The starting design is a helical minibinder of 63 residues, modelled with its second and third helices lying against Protein 5.3 from Escherichia phage T7.

Target: MNERHLTGAASEMLVAYKFTKAGYTVYYPMLTQSKEDLVVCKDGKFSKVQVKTATTVQTNTGDAKQVRLGGCGRSEYKDGDFDILAVVVDEDVLIFTWDEVKGKTSMCVGKRNKGIKL

Starting design: MEELIRRLRAAAKEATDPERRIIYFALELIRQHGGNPRLMRLARRFLAYLEEKAEKRRRAAQQ

Co-folded model of the target and the binder:
């Protein structure tokens, strides 16, 4: 098991913790085939959550935090796959709606795309 | 299940304060939902991460 895979598990646990602290009930899919990592519910509204861990990329102007959402010029996700993207940046969780991320193959977070800190 | 719980509690003793809070949260999830195989797989991967970090900290401290 490599370092990135292990960090992914920590990110998923952190996201569940942060949602719980924010007053959500957290549900886990039984099957591994589900695209979403977890489901959260508050005030009777259920939202499918996808978790991504931001990575540091080097740019000409310095470091940036990025998440990949697809490859080969195509988005990995389609409508209905999730309602919320939870991006882990260090020890913070930034959330984005599907509408804010649909169609993207990547996204720089924290500066240009700030999201809502959970 | 009993082994996972025991090792998570052991990891909590070596964890930083933020990590420890997440470990106790994980233990509560296991208590409530230990029959969910996806949760159990996640919890085992989380434990592996914690033990690897603790080992790296111990090695760095011995230099």
């Amino acid at each position: 098991m490599n370092e990135r895979h292990l960090t992914g598990a920590a990110s998923e646990m952190l996201v569940a913790y942060k949602f719980t602290k924010a007053g959500y009930t957290v549900y886990y899919p039984m099957l591994t085939q589900s695209k979403e990592d977890l489901v959260v519910c508050k005030d009777g509204k259920f939202s499918k959550v996808q978790v991504k861990t931001a990575t540091t990329v080097q740019t000409n102007t310095g470091d940036a935090k990025q998440v990949r959402l697809g490859g080969c010029g195509r988005s990995e996700y389609k409508d209905g796959d999730f309602d919320i993207l939870a991006v882990v940046v260090d020890e913070d969780v930034l959330i984005f709606t599907w509408d804010e991320v649909k169609g993207k193959t990547s996204m720089c977070v924290g500066k240009r795309n700030k999201g809502i800190k959970l | 299940m009993e082994e996972l719980i025991r090792r998570l509690r052991a990891a909590a003793k070596e964890a930083t304060d933020p990590e420890r809070r997440i470990i106790y949260f994980a233990l509560e999830l296991i208590r409530q939902h230990g029959g969910n195989p996806r949760l159990m797989r996640l919890a085992r991967r989380f434990l592996a991460y914690l033990e690897e970090k603790a080992e790296k900290r111990r090695r760095a401290a011995q230099q």

Helix 2 sets I22, F25 and A26 around target M13, and L29 against target Y28. Loop residue N36 hydrogen-bonds to that tyrosine's backbone. Helix 3 runs from the target's loop at M30 along its helical residues A9, A10 and L6.

All structures here, and all gains, losses and ties, are computational estimates rather than measurements. Each design is compared with its parent, the best design up to that point.

## Design 1: E52Y

In helix 3, E52 sits near target E3, another negative charge. With E52Y, the binder is predicted to hold the target more firmly. The tyrosine hydrogen-bonds to target E3 and lies against E3 and L6, probably turning a repulsion into useful contact. This becomes the parent.

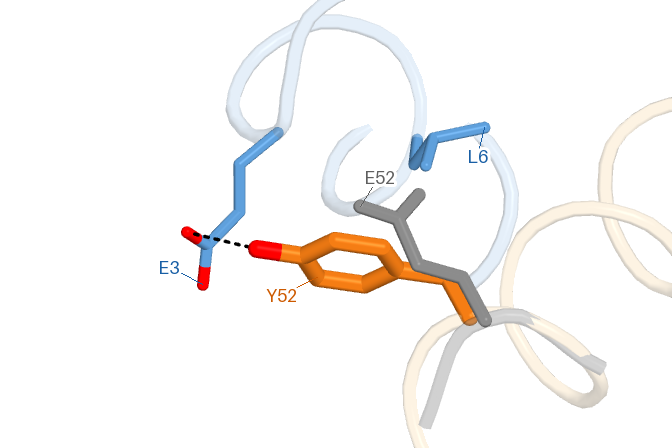
E52Y beside target E3 and L6, with the old side chain gray, the new one orange and target residues blue. The close-ups each come from a single predicted structure, whose polar contacts are dashed; the description keeps to bonds found in a majority of the models.

## Design 2: L42V, R45K and Y49W

Along helix 3, L42 touches target A9, E12, M13 and Y28, R45 hydrogen-bonds to target H5 and touches A9, and Y49 covers target L6, T7 and A10. Together, these replacements seem to hurt modelled binding. Valine no longer reaches target A9 or Y28, lysine drops the H5 bonds, and tryptophan leaves T7. Lost contact is a plausible cause, but this design alone cannot single out a replacement.

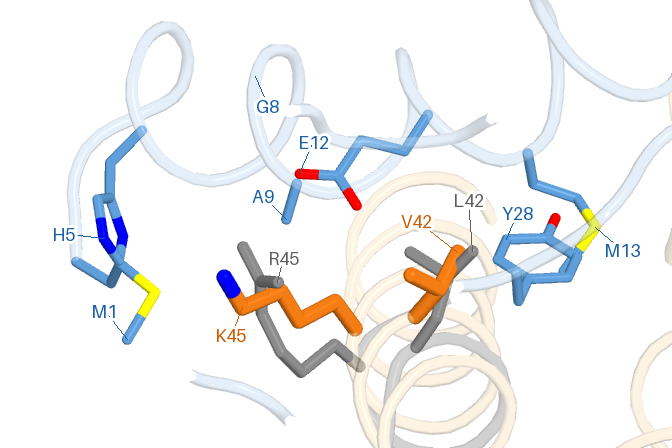
L42V and R45K, with target residues including H5, A9, E12, M13 and Y28.

## Design 3: Y49W

Now only Y49, over target L6, T7 and A10, is replaced. The computed verdict is slightly beneficial. Tryptophan keeps target L6 and A10, and its broader ring may cover that nonpolar patch better. Y49W joins the parent, and the previous loss likely traces to L42V, R45K or both.

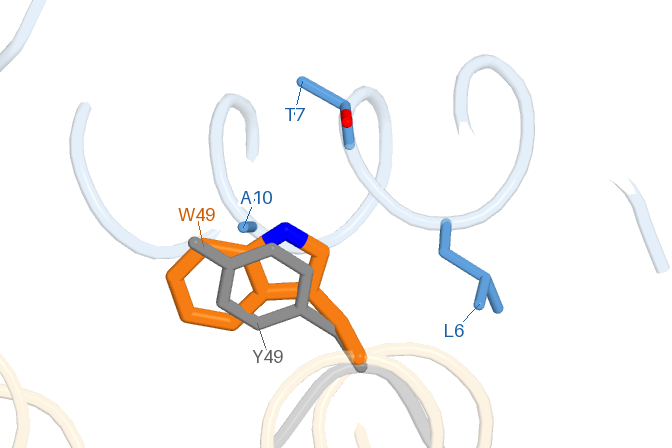
Y49W with target L6, T7 and A10.

## Design 4: R45L

R45 hydrogen-bonds to the backbone and side chain of target H5, and touches H5 and A9. Once R45L is introduced, predicted binding is weaker. Leucine contacts target M1, H5 and A9, but its side chain cannot hydrogen-bond, which suggests that packing alone is insufficient here.

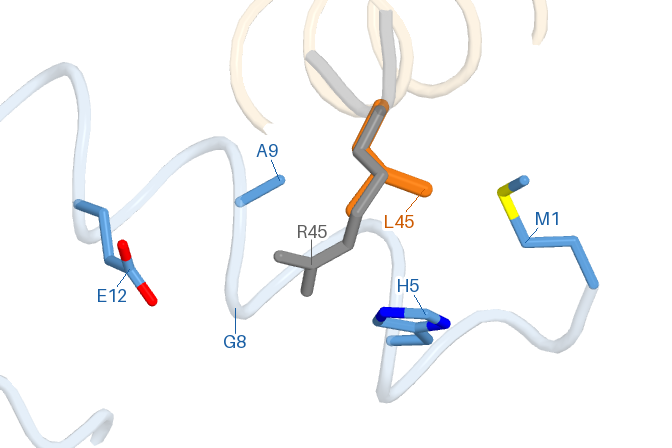
R45L with target M1, H5, G8, A9 and E12.

## Design 5: L42K

L42 sits among target A9, E12, M13 and Y28. With L42K, the binder is expected to grip less firmly. Lysine forms salt bridges with target E12 and D37 and keeps Y28, but gives up A9 and M13. As with valine, the problem may be incomplete nonpolar packing, which the new charge pairs apparently do not repay.

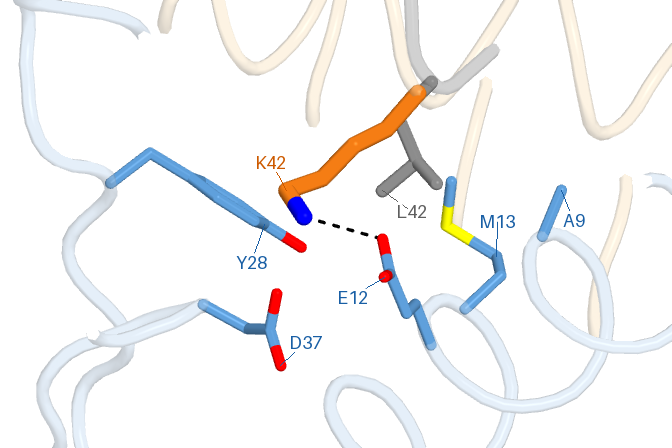
L42K with target A9, E12, M13, Y28 and D37.

## Design 6: R45N

R45, which engages target H5 and A9, becomes a short polar residue. This probably hurts predicted binding. Asparagine still hydrogen-bonds to target H5, but loses the backbone bond and the packing. Arginine's reach may matter alongside its polarity.

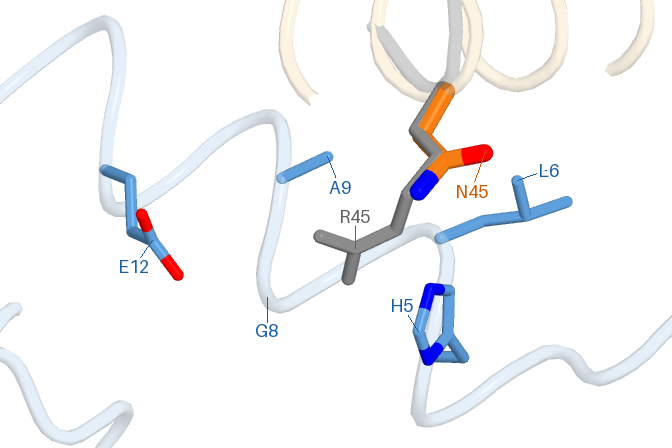
R45N with target H5, L6, G8, A9 and E12.

## Design 7: R21L

R21, in helix 2, only grazes target Y17. The replacement is computed to be strongly detrimental, and the binder can no longer be placed reliably on the target. So faint a contact does not explain so large a loss.

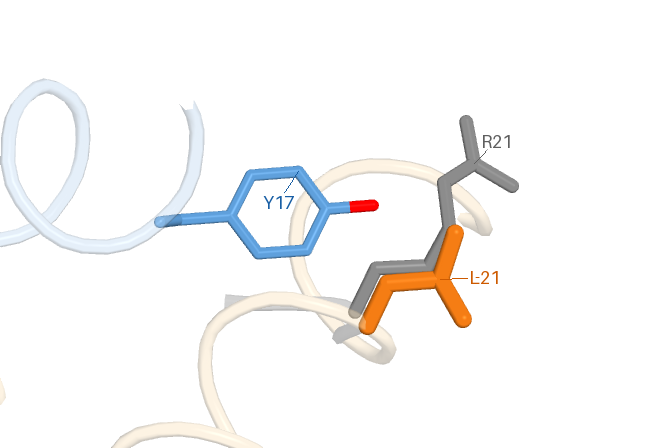
R21L with target Y17.

## Design 8: A48W

A48, in helix 3, just brushes target L6. With tryptophan there, modelled binding is neither appreciably tighter nor weaker. The ring meets target M1 and L6, while binder N36 and R45 lose their hydrogen bonds to the target backbone. Gains and losses may cancel, and the parent keeps alanine.

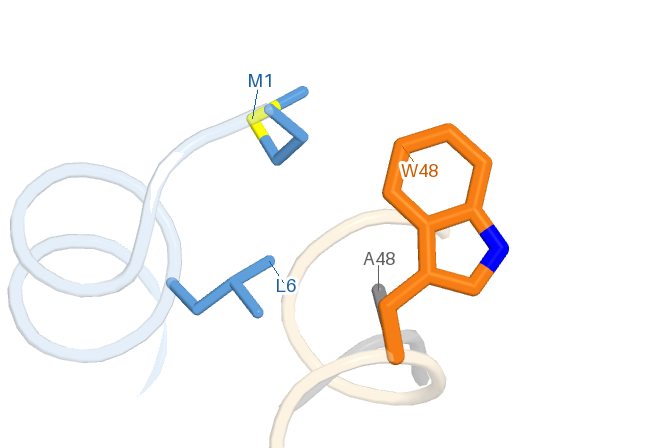
A48W with target M1 and L6.

## Design 9: I22M

I22, in helix 2, rests against target M13, L14 and Y17. With I22M, the predicted hold is about as firm as before. Methionine touches the same residues, apparently doing the same hydrophobic job, and is not carried forward.

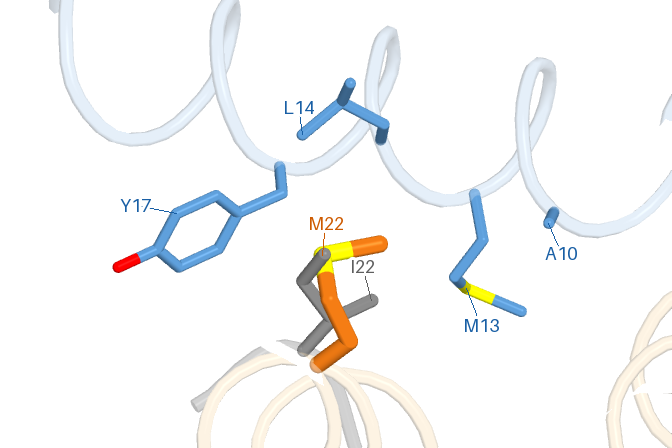
I22M with target A10, M13, L14 and Y17.

## Design 10: N36W

From the binder's loop, N36 hydrogen-bonds to the backbone of target Y28 and touches M30. N36W seems to hurt computed binding badly, leaving no dependable bound arrangement. A bulky ring probably cannot reproduce the small amide's close approach to the backbone.

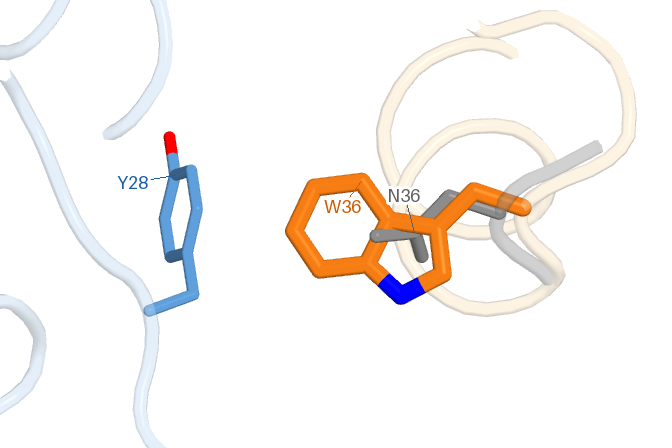
N36W near target Y28, with the old binder overlaid on the new pose.

## Design 11: N36W, L39F and Y52R

N36 and helix 3 residue L39 both engage target Y28, while Y52 contacts target E3 and L6. The prediction for this combination is strongly detrimental, with a placement too uncertain for reading contacts. N36W could account for that by itself, so the other replacements cannot be judged.

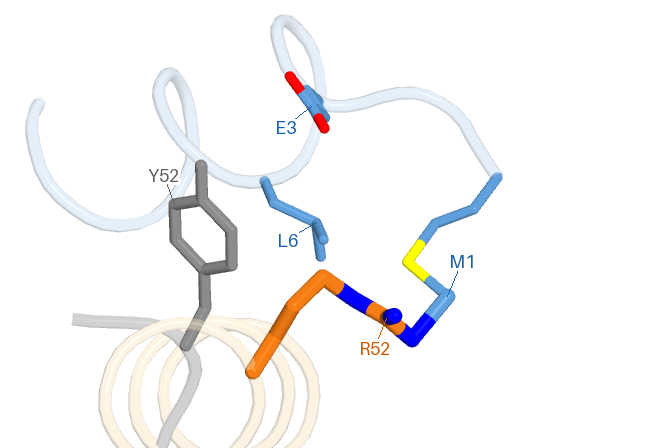
Y52R with target M1, E3 and L6.

## Design 12: I5K, R21E and L42K

I5, in helix 1, has no consistent target contact, R21 skims target Y17, and L42 touches target A9, E12, M13 and Y28. Once all are replaced, the binder is predicted to be weaker. Binder K5 makes no lasting contact, E21 hydrogen-bonds to target Y17, and K42 pairs with target E12 but again loses A9 and M13. L42K, unfavorable alone, is a likely contributor.

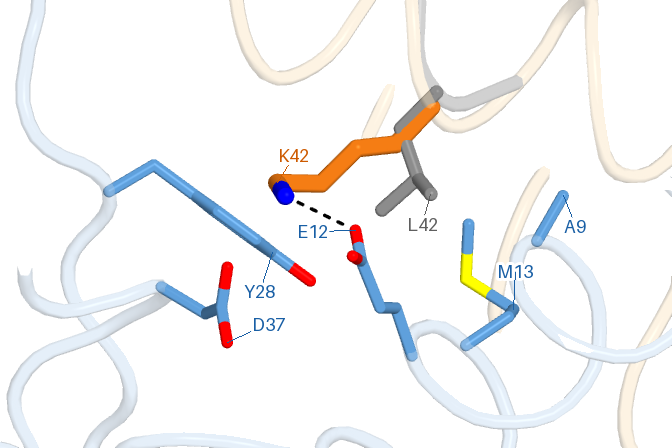
L42K in the combined design, with target A9, E12, M13, Y28 and D37.

## Design 13: I22L

I22, against target M13, L14 and Y17, becomes its isomer. With I22L, the modelled hold is firmer. Leucine has the same neighbors, so its different branching may simply fit better. Salt bridges also appear from R38 to target D37 and from R45 to target E12, though the former appears in unfavorable designs too. This becomes the parent.

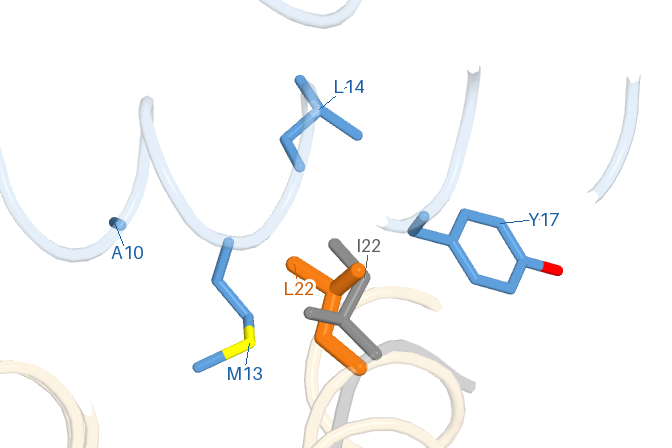
I22L with target A10, M13, L14 and Y17.

## Design 14: P18L, L29Q and K53Q

In helix 2, P18 hardly reaches target E91 and L29 leans on target Y28. K53, in helix 3, has no regular target partner. The combination seems to help predicted binding. L18 now presses against target E91, Q29 keeps the contact with target Y28 and adds a hydrogen bond, and Q53 remains unpartnered. An amide plausibly suits the partly polar tyrosine, but no replacement is isolated. All three carry forward.

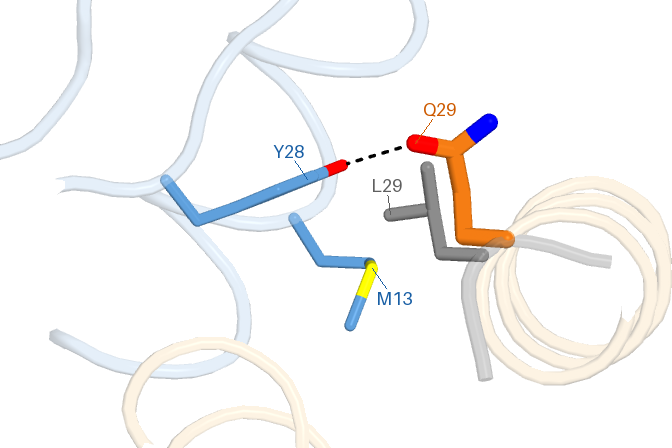
L29Q with target M13 and Y28.

## Design 15: L22V

L22, on target M13, L14 and Y17, is shortened to valine. The computed effect is essentially inconsequential. Valine reaches the same residues, suggesting that this parent tolerates a smaller hydrophobic side chain. Leucine stays.

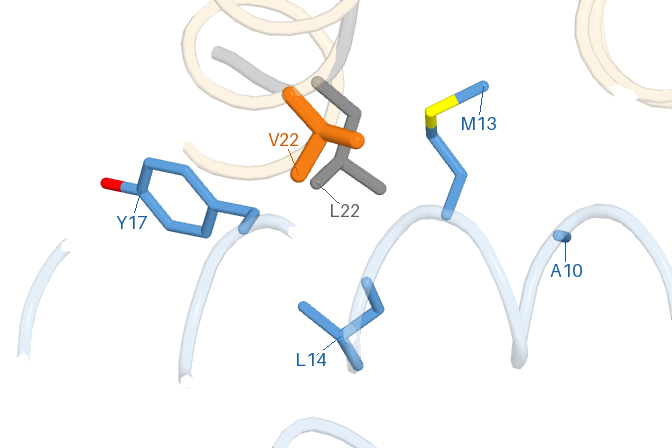
L22V with target A10, M13, L14 and Y17.

## What the target wants

Design 14 is the best overall, with far better predicted binding than the start and a confidently modelled interface. It carries P18L, I22L, L29Q, Y49W, E52Y and K53Q.

Final design: MEELIRRLRAAAKEATDLERRLIYFALEQIRQHGGNPRLMRLARRFLAWLEYQAEKRRRAAQQ

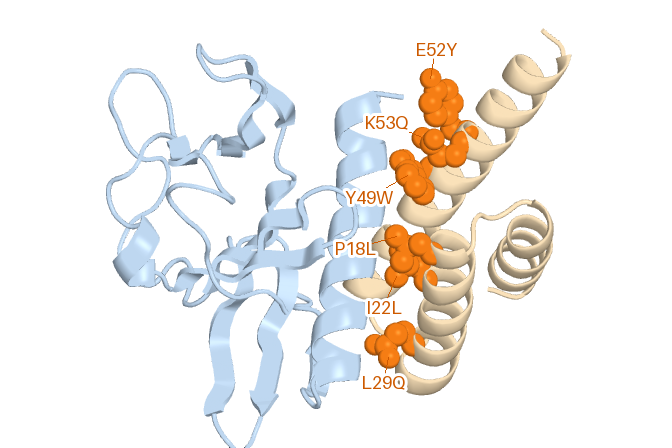
The final complex, with the target pale blue, the binder pale orange and side chains that differ from the start as orange spheres.

The predictions favor a hydrophobic face around target M13, supplied by binder L22, F25, A26, L42 and F46. Position 22 accepts several nonpolar shapes, with leucine ahead of isoleucine. Tryptophan has a slight edge at 49, over target L6 and A10. At 52, tyrosine is preferred to a negative charge near target E3, although its contacts do not persist in the final model.

Around that face, the predictions favor polar side chains of suitable reach: a small amide at 36 for the backbone of target Y28, and a long arginine at 45 near target H5 and E12. Binder P37, R38 and L39 cover the target's loop, with R38 also pairing with target D37. L18, Q29 and Q53 are supported only as a set.

The predictions argue against tryptophan at 36, leucine at 21, shortening R45, and trading the packing of L42 for a lysine's salt bridges.